# Mutations in a minibinder against a betaproteobacterial cytochrome c domain-containing protein

Target, a cytochrome c domain-containing protein from Betaproteobacteria (possibly a single domain of it): MRIPILLAAALSVGAAHAADPVVGRTKANAACAVCHGPNGMSMVPNAPHLAGQPTIYLVEQLKNYRSGKRPHEVMGVIAKPLTDTEIEDLAAWYSSLQISVQVP

Starting binder, 80 residues: SVESLLQEEREFVSEIHQAADNLLRLVRKSPKATEKTRKLAEEIVIEALAAANTIAAEFRKMRAKKAMESGGGEDEEEEQ

Modelled complex:
């Protein structure tokens, strides 16, 4: 019946953000879709397609744009105000998109 | 349906215009944005809106095809 106070404190730290692709879609449509498309397919020549890219890669690149580790004139400005939660939600949205490849 | 394709086009166009406005507003308010940043963002928006017009034309083409499949109710004057 004795639970150490330290173990009780550790329980309060366990609430991690669960990435939500629905919230990510809303955020993407508000700011990202003009370049990356509402379906993650680029609308401009200098922006990549994001649909189906790995979640871990998307998170890392958005963090790198935000910090300046990956420089870009526009993406650095877009990524700067993004929270970790928003980055995770955006990555969950784009990585959830199904793609297929047609070989020429 | 023709109506659902029209709604999809309207939502698409609205979303792209709103996203374009948000991008330009973000760039304008950012203390790190330079004149180069603003000009590049404006050029990107112009290209994106041109691409959106192309996609909107595809919606109109799909609606016309759909209307023909459902008995030509979209021919407005002469099919009746």
């Amino acid at each position: 019946m004795r639970i150490p106070i330290l173990l009780a404190a550790a329980l309060s730290v366990g609430a991690a953000h669960a990435a939500d692709p629905v919230v990510g879609r809303t955020k993407a449509n508000a700011a990202c879709a003009v370049c990356h498309g509402p379906n993650g397919m680029s609308m401009v020549p200098n922006a990549p397609h994001l649909a189906g890219q790995p979640t871990i890669y998307l998170v890392e690149q958005l963090k790198n744009y935000r910090s300046g580790k990956r420089p870009h004139e526009v993406m650095g400005v877009i990524a700067k105000p993004l929270t970790d939660t928003e980055i995770e939600d955006l990555a969950a949205w784009y990585s959830s998109l199904q793609i297929s490849v047609q070989v020429p | 349906s023709v109506e659902s394709l029209l709604q999809e086009e309207r939502e698409f166009v609205s979303e792209i215009h709103q996203a374009a406005d948000n991008l330009l507003r973000l760039v304008r308010k950012s203390p790190k944005a330079t004149e180069k940043t603003r000009k590049l963002a404006e050029e990107i928006v112009i290209e994106a809106l041109a691409a959106a017009n192309t996609i909107a034309a595809e919606f109109r083409k799909m609606r016309a095809k759909k209307a023909m499949e459902s008995g030509g109710g979209e021919d407005e004057e002469e099919e009746q």

The site on the target is largely nonpolar. It comprises a helical stretch around Ala30 and Val34, a loop bearing Pro38, Met43, Val44 and Pro45, and a patch running from the acidic Glu73 through Val74, Val77 and Ile78 to Lys80. The binder meets it with two helices and their connecting loop.

Nothing here is measured in the laboratory: every structure and every effect on binding is a computed prediction. Each design adds a binder mutation to the baseline, the best design up to that point.

## Design 1: p.Phe12Tyr

Phe12, in the binder's first helix, rests against target Pro38 and Met43. In the prediction, p.Phe12Tyr seems to hurt binding severely, and the baseline stands. The complex cannot be placed reliably, so no contacts explain the loss. The added hydroxyl may be hard to accommodate in this version of the interface.

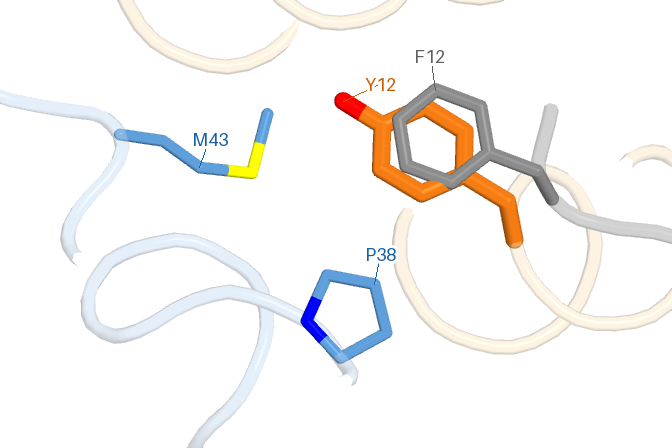
p.Phe12Tyr with Pro38 and Met43; in all close-ups the old side chain is gray, the new one orange and the target's residues blue. Here and below, any dashes link polar atoms that lie close in one sampled model; the text counts only contacts that most of the models share.

## Design 2: p.Ile16Glu

Ile16, a turn further along, also lies against target Pro38 and Met43. As far as predicted binding goes, p.Ile16Glu is detrimental, and it is dropped. The glutamate only grazes the target's Ala33, Val34, Pro38 and Met43. These side chains offer a carboxylate nothing in exchange for the water it sheds, which probably accounts for the loss.

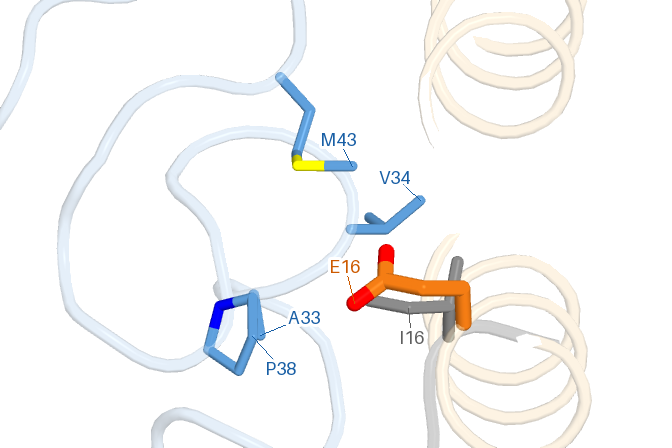
p.Ile16Glu with target Ala33, Val34, Pro38 and Met43.

## Design 3: p.Glu47Gln

Glu47, in the second helix, contacts target Pro45. According to the prediction, the p.Glu47Gln variant binds better than the baseline, which it now replaces. Gln47 makes only glancing contact with target Val44 and Pro45, so tighter packing is an unlikely cause. A neutral amide of similar size may simply sit more easily than a charge beside this nonpolar loop.

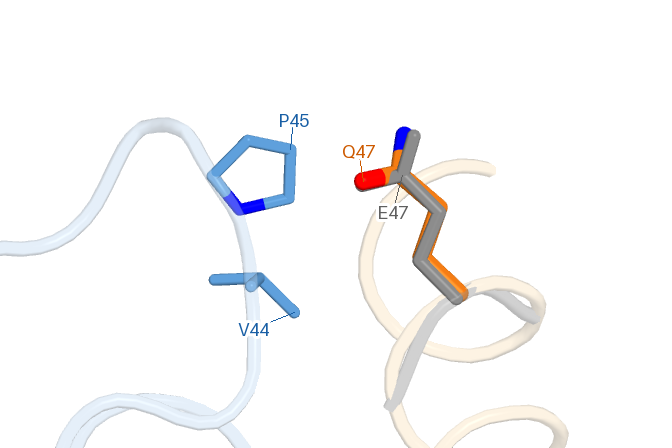
p.Glu47Gln with target Val44 and Pro45.

## Design 4: p.Ala51Val

Ala51, in the second helix, touches target Met43. Carrying p.Ala51Val, the binder is expected to attach about as firmly as before, and the mutation is not kept. The binder adopts a different pose, in which Val51 has no consistent partner on the target. The branched side chain may not fit the original arrangement, and the alternative brings no advantage.

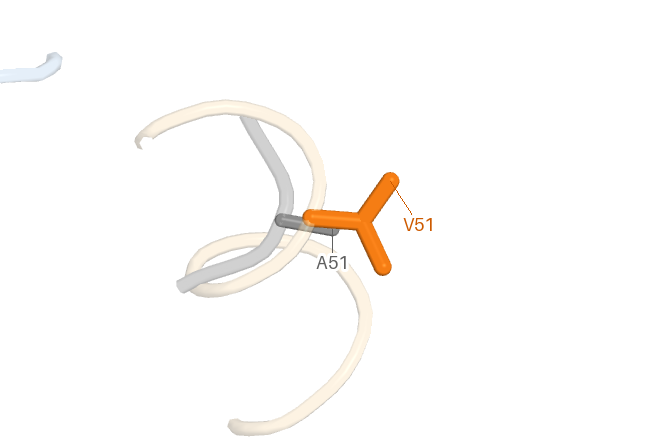
p.Ala51Val, with the old binder laid onto the new pose and no target residue close enough to be drawn.

## Design 5: p.Ala19Ser

In the baseline, Ala19 of the first helix sits against target Ala31 and Val34. In the model, p.Ala19Ser seems to help binding, and it joins Gln47 in the baseline. Ser19 nestles against target Ala33 and Val34 and hydrogen-bonds to the backbone of both. Elsewhere, binder Ile16 gains contact with Val34 and binder Ile55 with Met43. A small hydroxyl plausibly suits this spot because it satisfies exposed backbone groups while adding little bulk.

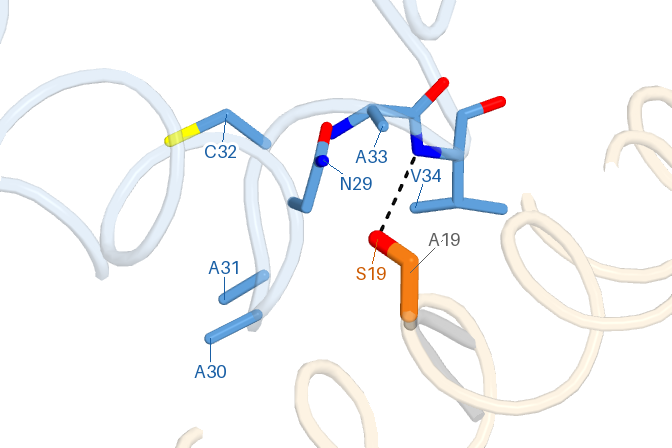
p.Ala19Ser with the target stretch from Asn29 to Val34.

## Design 6: p.Glu15Ala

Glu15, in the first helix, only brushes target Asn29 and Pro38. For predicted binding, p.Glu15Ala is beneficial, and it is carried forward with Ser19 and Gln47. Ala15 makes full contact with both residues, and the helix resettles: binder Ile16, Gln18 and Ser19 gain target Ala33, Ala30 and Ala31, respectively. Ile16 gives up Val34, Ser19 loses its hydrogen bond to Ala33, and binder Asn22 no longer lies against Ala30. Removing a long, charged side chain likely lets the helix seat more snugly here.

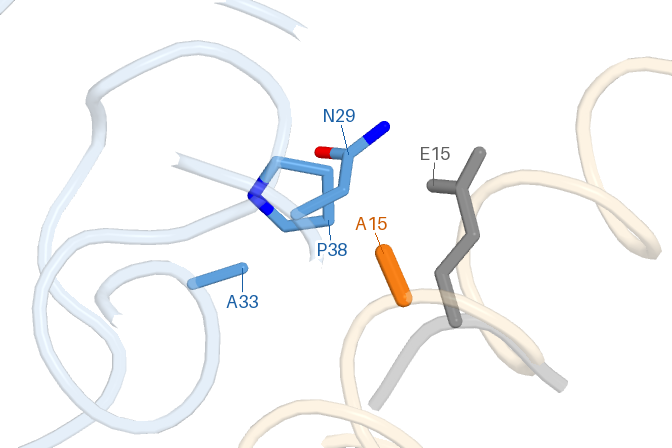
p.Glu15Ala with target Asn29, Ala33 and Pro38.

## Design 7: p.Ala15Asp

The newly introduced Ala15 rests against target Asn29 and Pro38. The p.Ala15Asp variant is predicted to bind worse than the baseline, so alanine stays. Asp15 loses Pro38 and only skims Asn29. Several of the previous shifts reverse, with binder Gln18 leaving target Ala30 and Ser19 leaving Ala31 while regaining its hydrogen bond to Ala33. Since both glutamate and the shorter aspartate trail alanine, the negative charge may matter more than length.

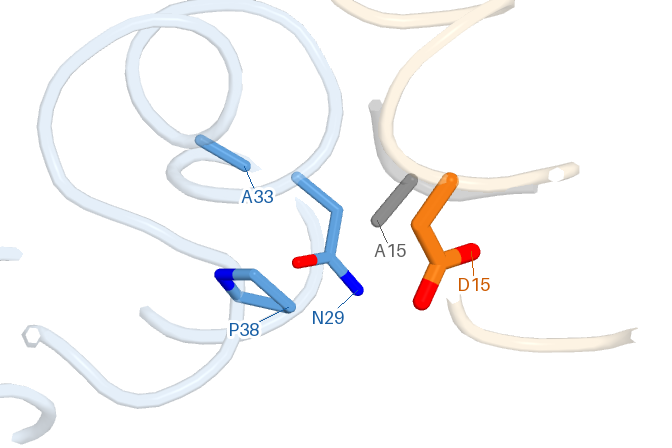
p.Ala15Asp with target Asn29, Ala33 and Pro38.

## Design 8: p.Phe12Tyr

Phe12 still contacts target Pro38 and Met43, now in a binder containing Ala15, Ser19 and Gln47. With p.Phe12Tyr, this binder is computed to attach about as firmly as the baseline, and phenylalanine is retained. Tyr12 keeps both contacts. The contrast with design 1 suggests that a better-anchored interface can absorb the hydroxyl, although the tolerance cannot be traced to any single intervening mutation.

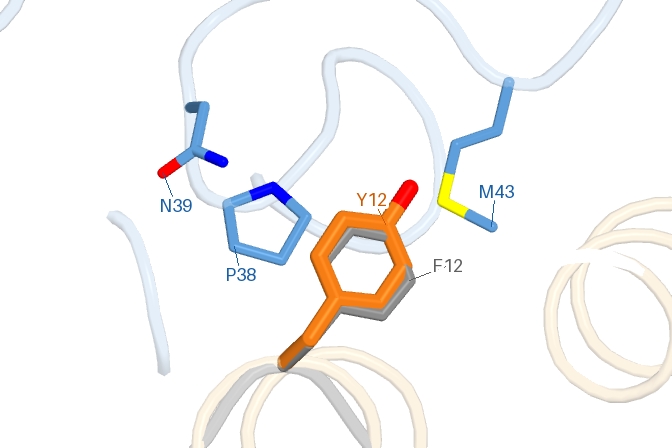
p.Phe12Tyr with target Pro38, Asn39 and Met43.

## Design 9: p.Leu40Thr

Leu40, early in the second helix, touches target Glu73 and Val74. In the prediction, p.Leu40Thr seems not to matter for binding, and the baseline is unchanged. The shorter threonine keeps Val74 but no longer reaches Glu73. That contact appears dispensable, perhaps because other binder residues already hold the glutamate.

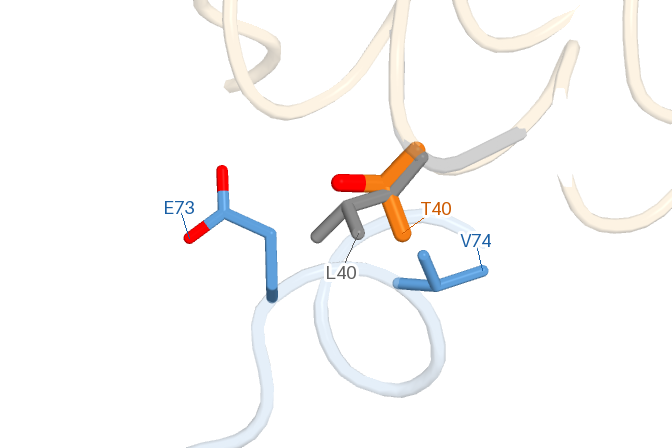
p.Leu40Thr with target Glu73 and Val74.

## Design 10: p.Ser19Asp

Ser19 contacts target Ala31, Ala33 and Val34 and hydrogen-bonds to the Val34 backbone. In terms of modelled binding, p.Ser19Asp is strongly detrimental, and serine stays. Asp19 actually forms a wider hydrogen-bond network, to the backbone of target Ala30, Ala31, Ala33 and Val34. However, binder Ala15 loses Asn29 and Pro38, and binder Ile16 also loses Pro38. The cost of burying a charge and unseating the neighboring turn probably outweighs the added bonds.

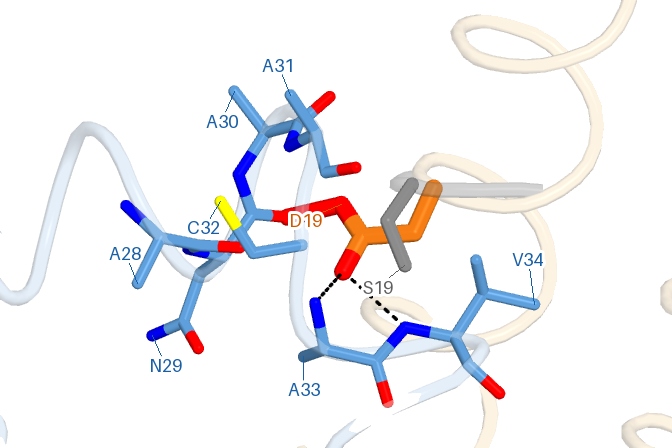
p.Ser19Asp with the target stretch from Ala28 to Val34.

## Design 11: p.Lys36Arg

Lys36, at the start of the second helix, lies alongside target Glu73. According to the prediction, the p.Lys36Arg variant binds much like the baseline, and it is not adopted. Arg36 keeps the contact and adds a salt bridge to Glu73. Ion pairs at the edge of an interface compete with water, which may explain why this one brings no clear gain.

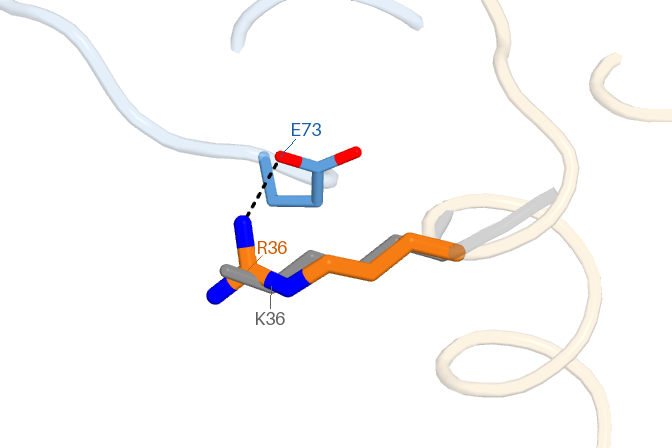
p.Lys36Arg with target Glu73.

## Design 12: p.Lys36Gln

Here the same lysine beside target Glu73 becomes an uncharged amide. Carrying p.Lys36Gln, the binder is expected to hold on with about equal firmness, so lysine remains. Gln36 still touches Glu73, suggesting that a positive charge is not needed at this position.

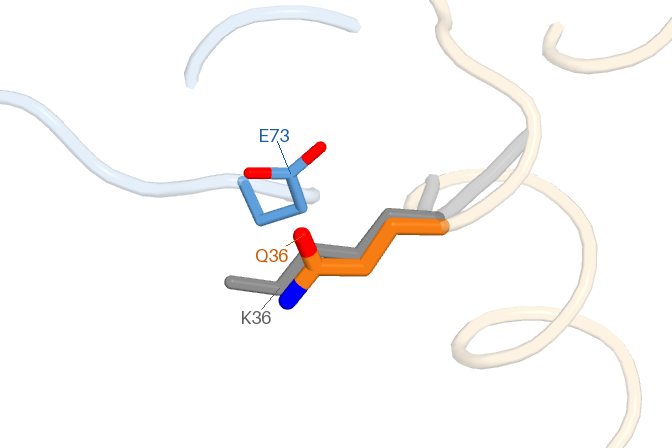
p.Lys36Gln with target Glu73.

## Design 13: p.Ala48Ile

Ala48, in the second helix, faces target Val34. In the model, p.Ala48Ile seems to hurt binding badly, and it is discarded. Ile48 reaches Met43 and Val44 as well as Val34, but binder Ile16 loses target Ala33. Further away, the hydrogen bonds from binder Thr34 and the Thr37 backbone to target Glu73 break, although Lys36 gains a salt bridge there. The larger side chain probably acts as a wedge, shifting the binder away from its other contacts.

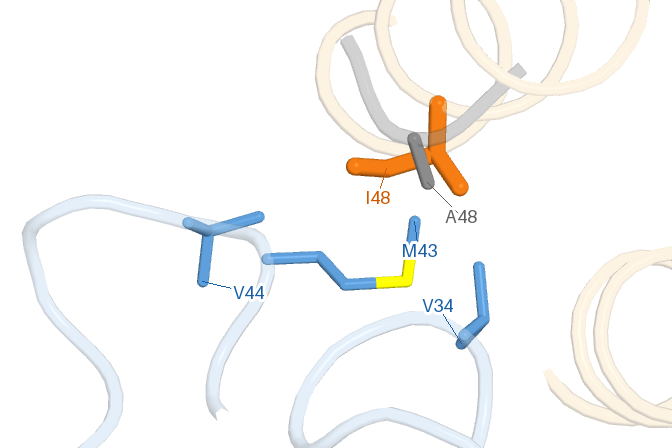
p.Ala48Ile with target Val34, Met43 and Val44.

## Design 14: p.Ala20Ser

Ala20, in the first helix, also touches target Val34. As far as computed binding goes, p.Ala20Ser is neutral, and alanine is kept. Ser20 makes only marginal contact with Val34. Unlike Ser19, it finds no hydrogen-bond partner on the target, which may be why the same substitution brings no benefit here.

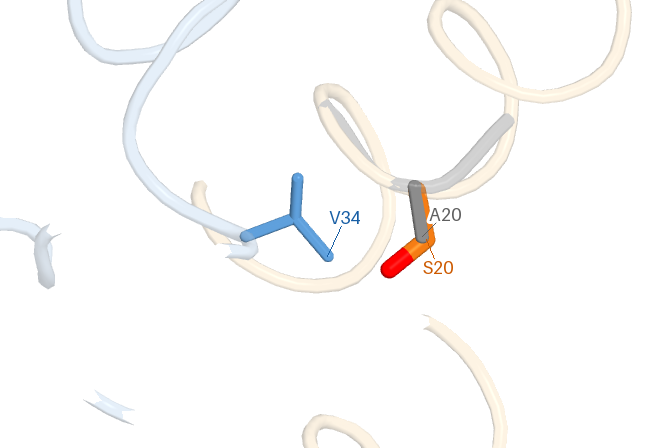
p.Ala20Ser with target Val34.

## Design 15: p.Ile16Pro

Ile16 now contacts target Ala33, Pro38 and Met43. The p.Ile16Pro variant is predicted to bind about as well as the baseline, which stays in place. Pro16 keeps only Met43. Binder Glu11, Ser19 and Gln47 gain target Pro38, Ala30 and Pro45, respectively, while Ala15, Leu26 and Ile44 lose Pro38, Ile78 and Cys35. These shifts may offset one another. Together with design 2, this hints that avoiding charge matters more here than bulk, though the backgrounds differ and proline generally destabilizes helices.

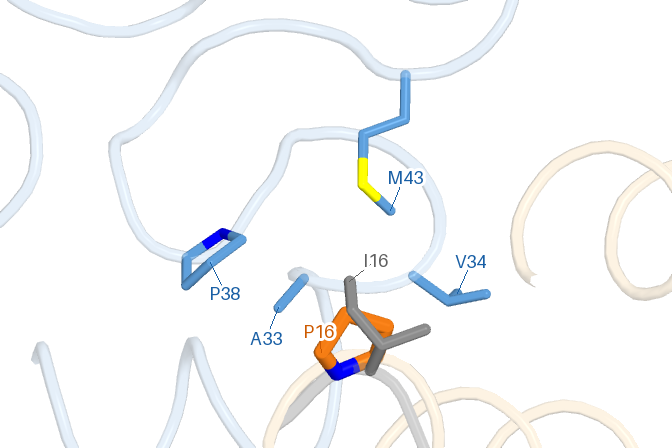
p.Ile16Pro with target Ala33, Val34, Pro38 and Met43.

## Design 16: p.Lys36His

Lys36 remains in contact with target Glu73. With p.Lys36His, the binder is modelled to attach about as firmly as before, and the mutation is set aside. His36 touches Glu73 and hydrogen-bonds to it, while binder Thr34 loses its own bond to that residue and Leu40 loses its contact. The glutamate apparently just exchanges partners.

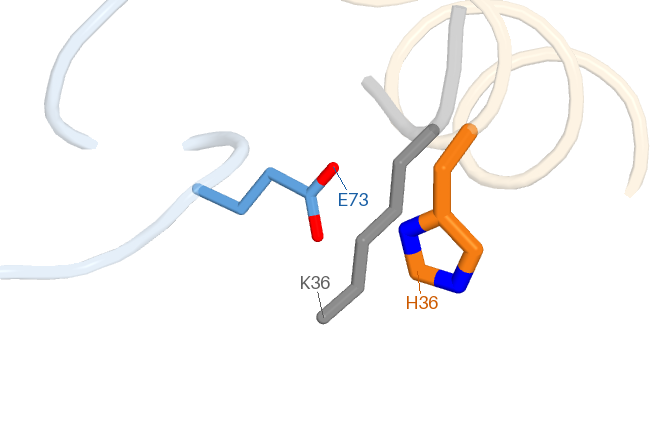
p.Lys36His with target Glu73.

## Design 17: p.Ser70Gly

Ser70, at the far end of the second helix, has no lasting contact with the target. In the prediction, p.Ser70Gly seems to make no difference to binding, and the baseline holds. Gly70 is likewise out of contact, so any added flexibility is probably too remote to matter.

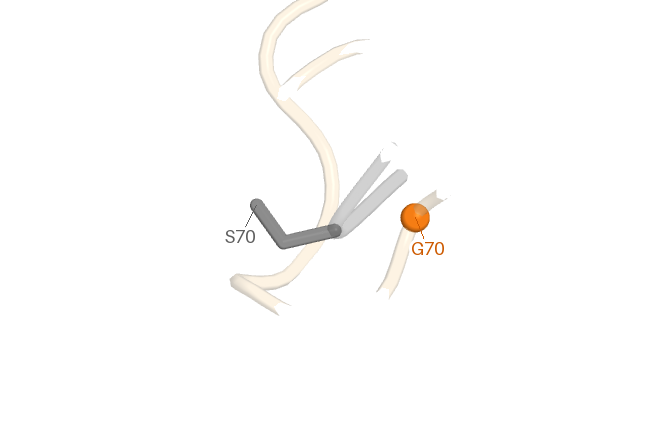
p.Ser70Gly, with no target residue close enough to be drawn.

## Design 18: p.Glu3Leu

Glu3, near the start of the first helix, also has no regular partner on the target. For predicted binding, p.Glu3Leu is neutral, and it is not kept. Leu3 stays clear of the interface. Removing an acid thus appears to help only where it meets the target.

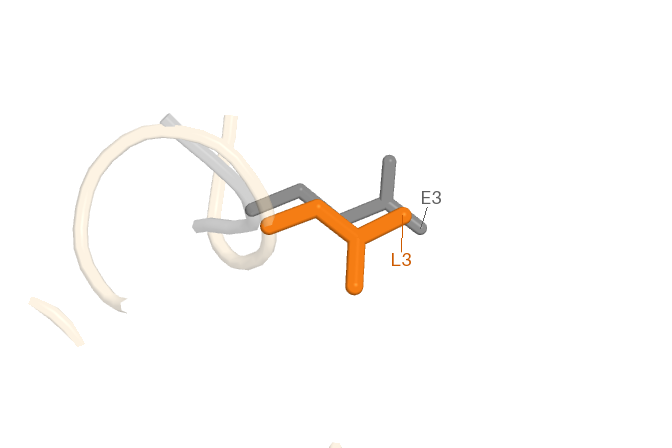
p.Glu3Leu, with no target residue close enough to be drawn.

## The final binder and what the predictions favor

The best overall is design 6, p.Glu15Ala + p.Ala19Ser + p.Glu47Gln. Its interface is modelled with confidence, and it is predicted to bind far better than the starting binder.

Final sequence: SVESLLQEEREFVSAIHQSADNLLRLVRKSPKATEKTRKLAEEIVIQALAAANTIAAEFRKMRAKKAMESGGGEDEEEEQ

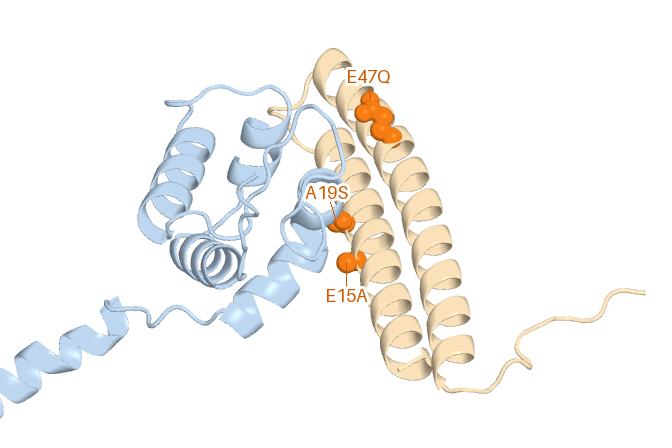
The whole final complex, with the target pale blue, the binder pale orange and the side chains that differ from the start as orange spheres.

The predictions favor a close, uncharged binder face against the target's Asn29 to Val34 stretch and the adjoining loop. On the first helix, that means an aromatic ring at position 12 (phenylalanine is the safer choice) and a nonpolar residue at 16, both covering target Pro38 and Met43. Alanine suits position 15, and serine at 19 supplies a compact hydrogen bond to the target's Val34 backbone. On the second helix, small alanine is preferred to isoleucine at 48, and glutamine to glutamate at 47.

Other contacts come from positions left unmutated, so their importance is inferred. Binder Asn22 hydrogen-bonds to the target's Ala30 backbone, Thr34 and Thr37 hydrogen-bond to Glu73, and Leu23, Leu26, Ile44 and Ile55 cover nonpolar surface at Ile78, Val77, Val74, Cys35 and Met43. Binder positions 20, 36 and 40 tolerate the alternatives tried.

The predictions disfavor acidic side chains at binder positions 15, 16, 19 and 47, and added bulk at 48. Extra hydrogen bonds or packing do not appear worthwhile when they displace the contacts around them.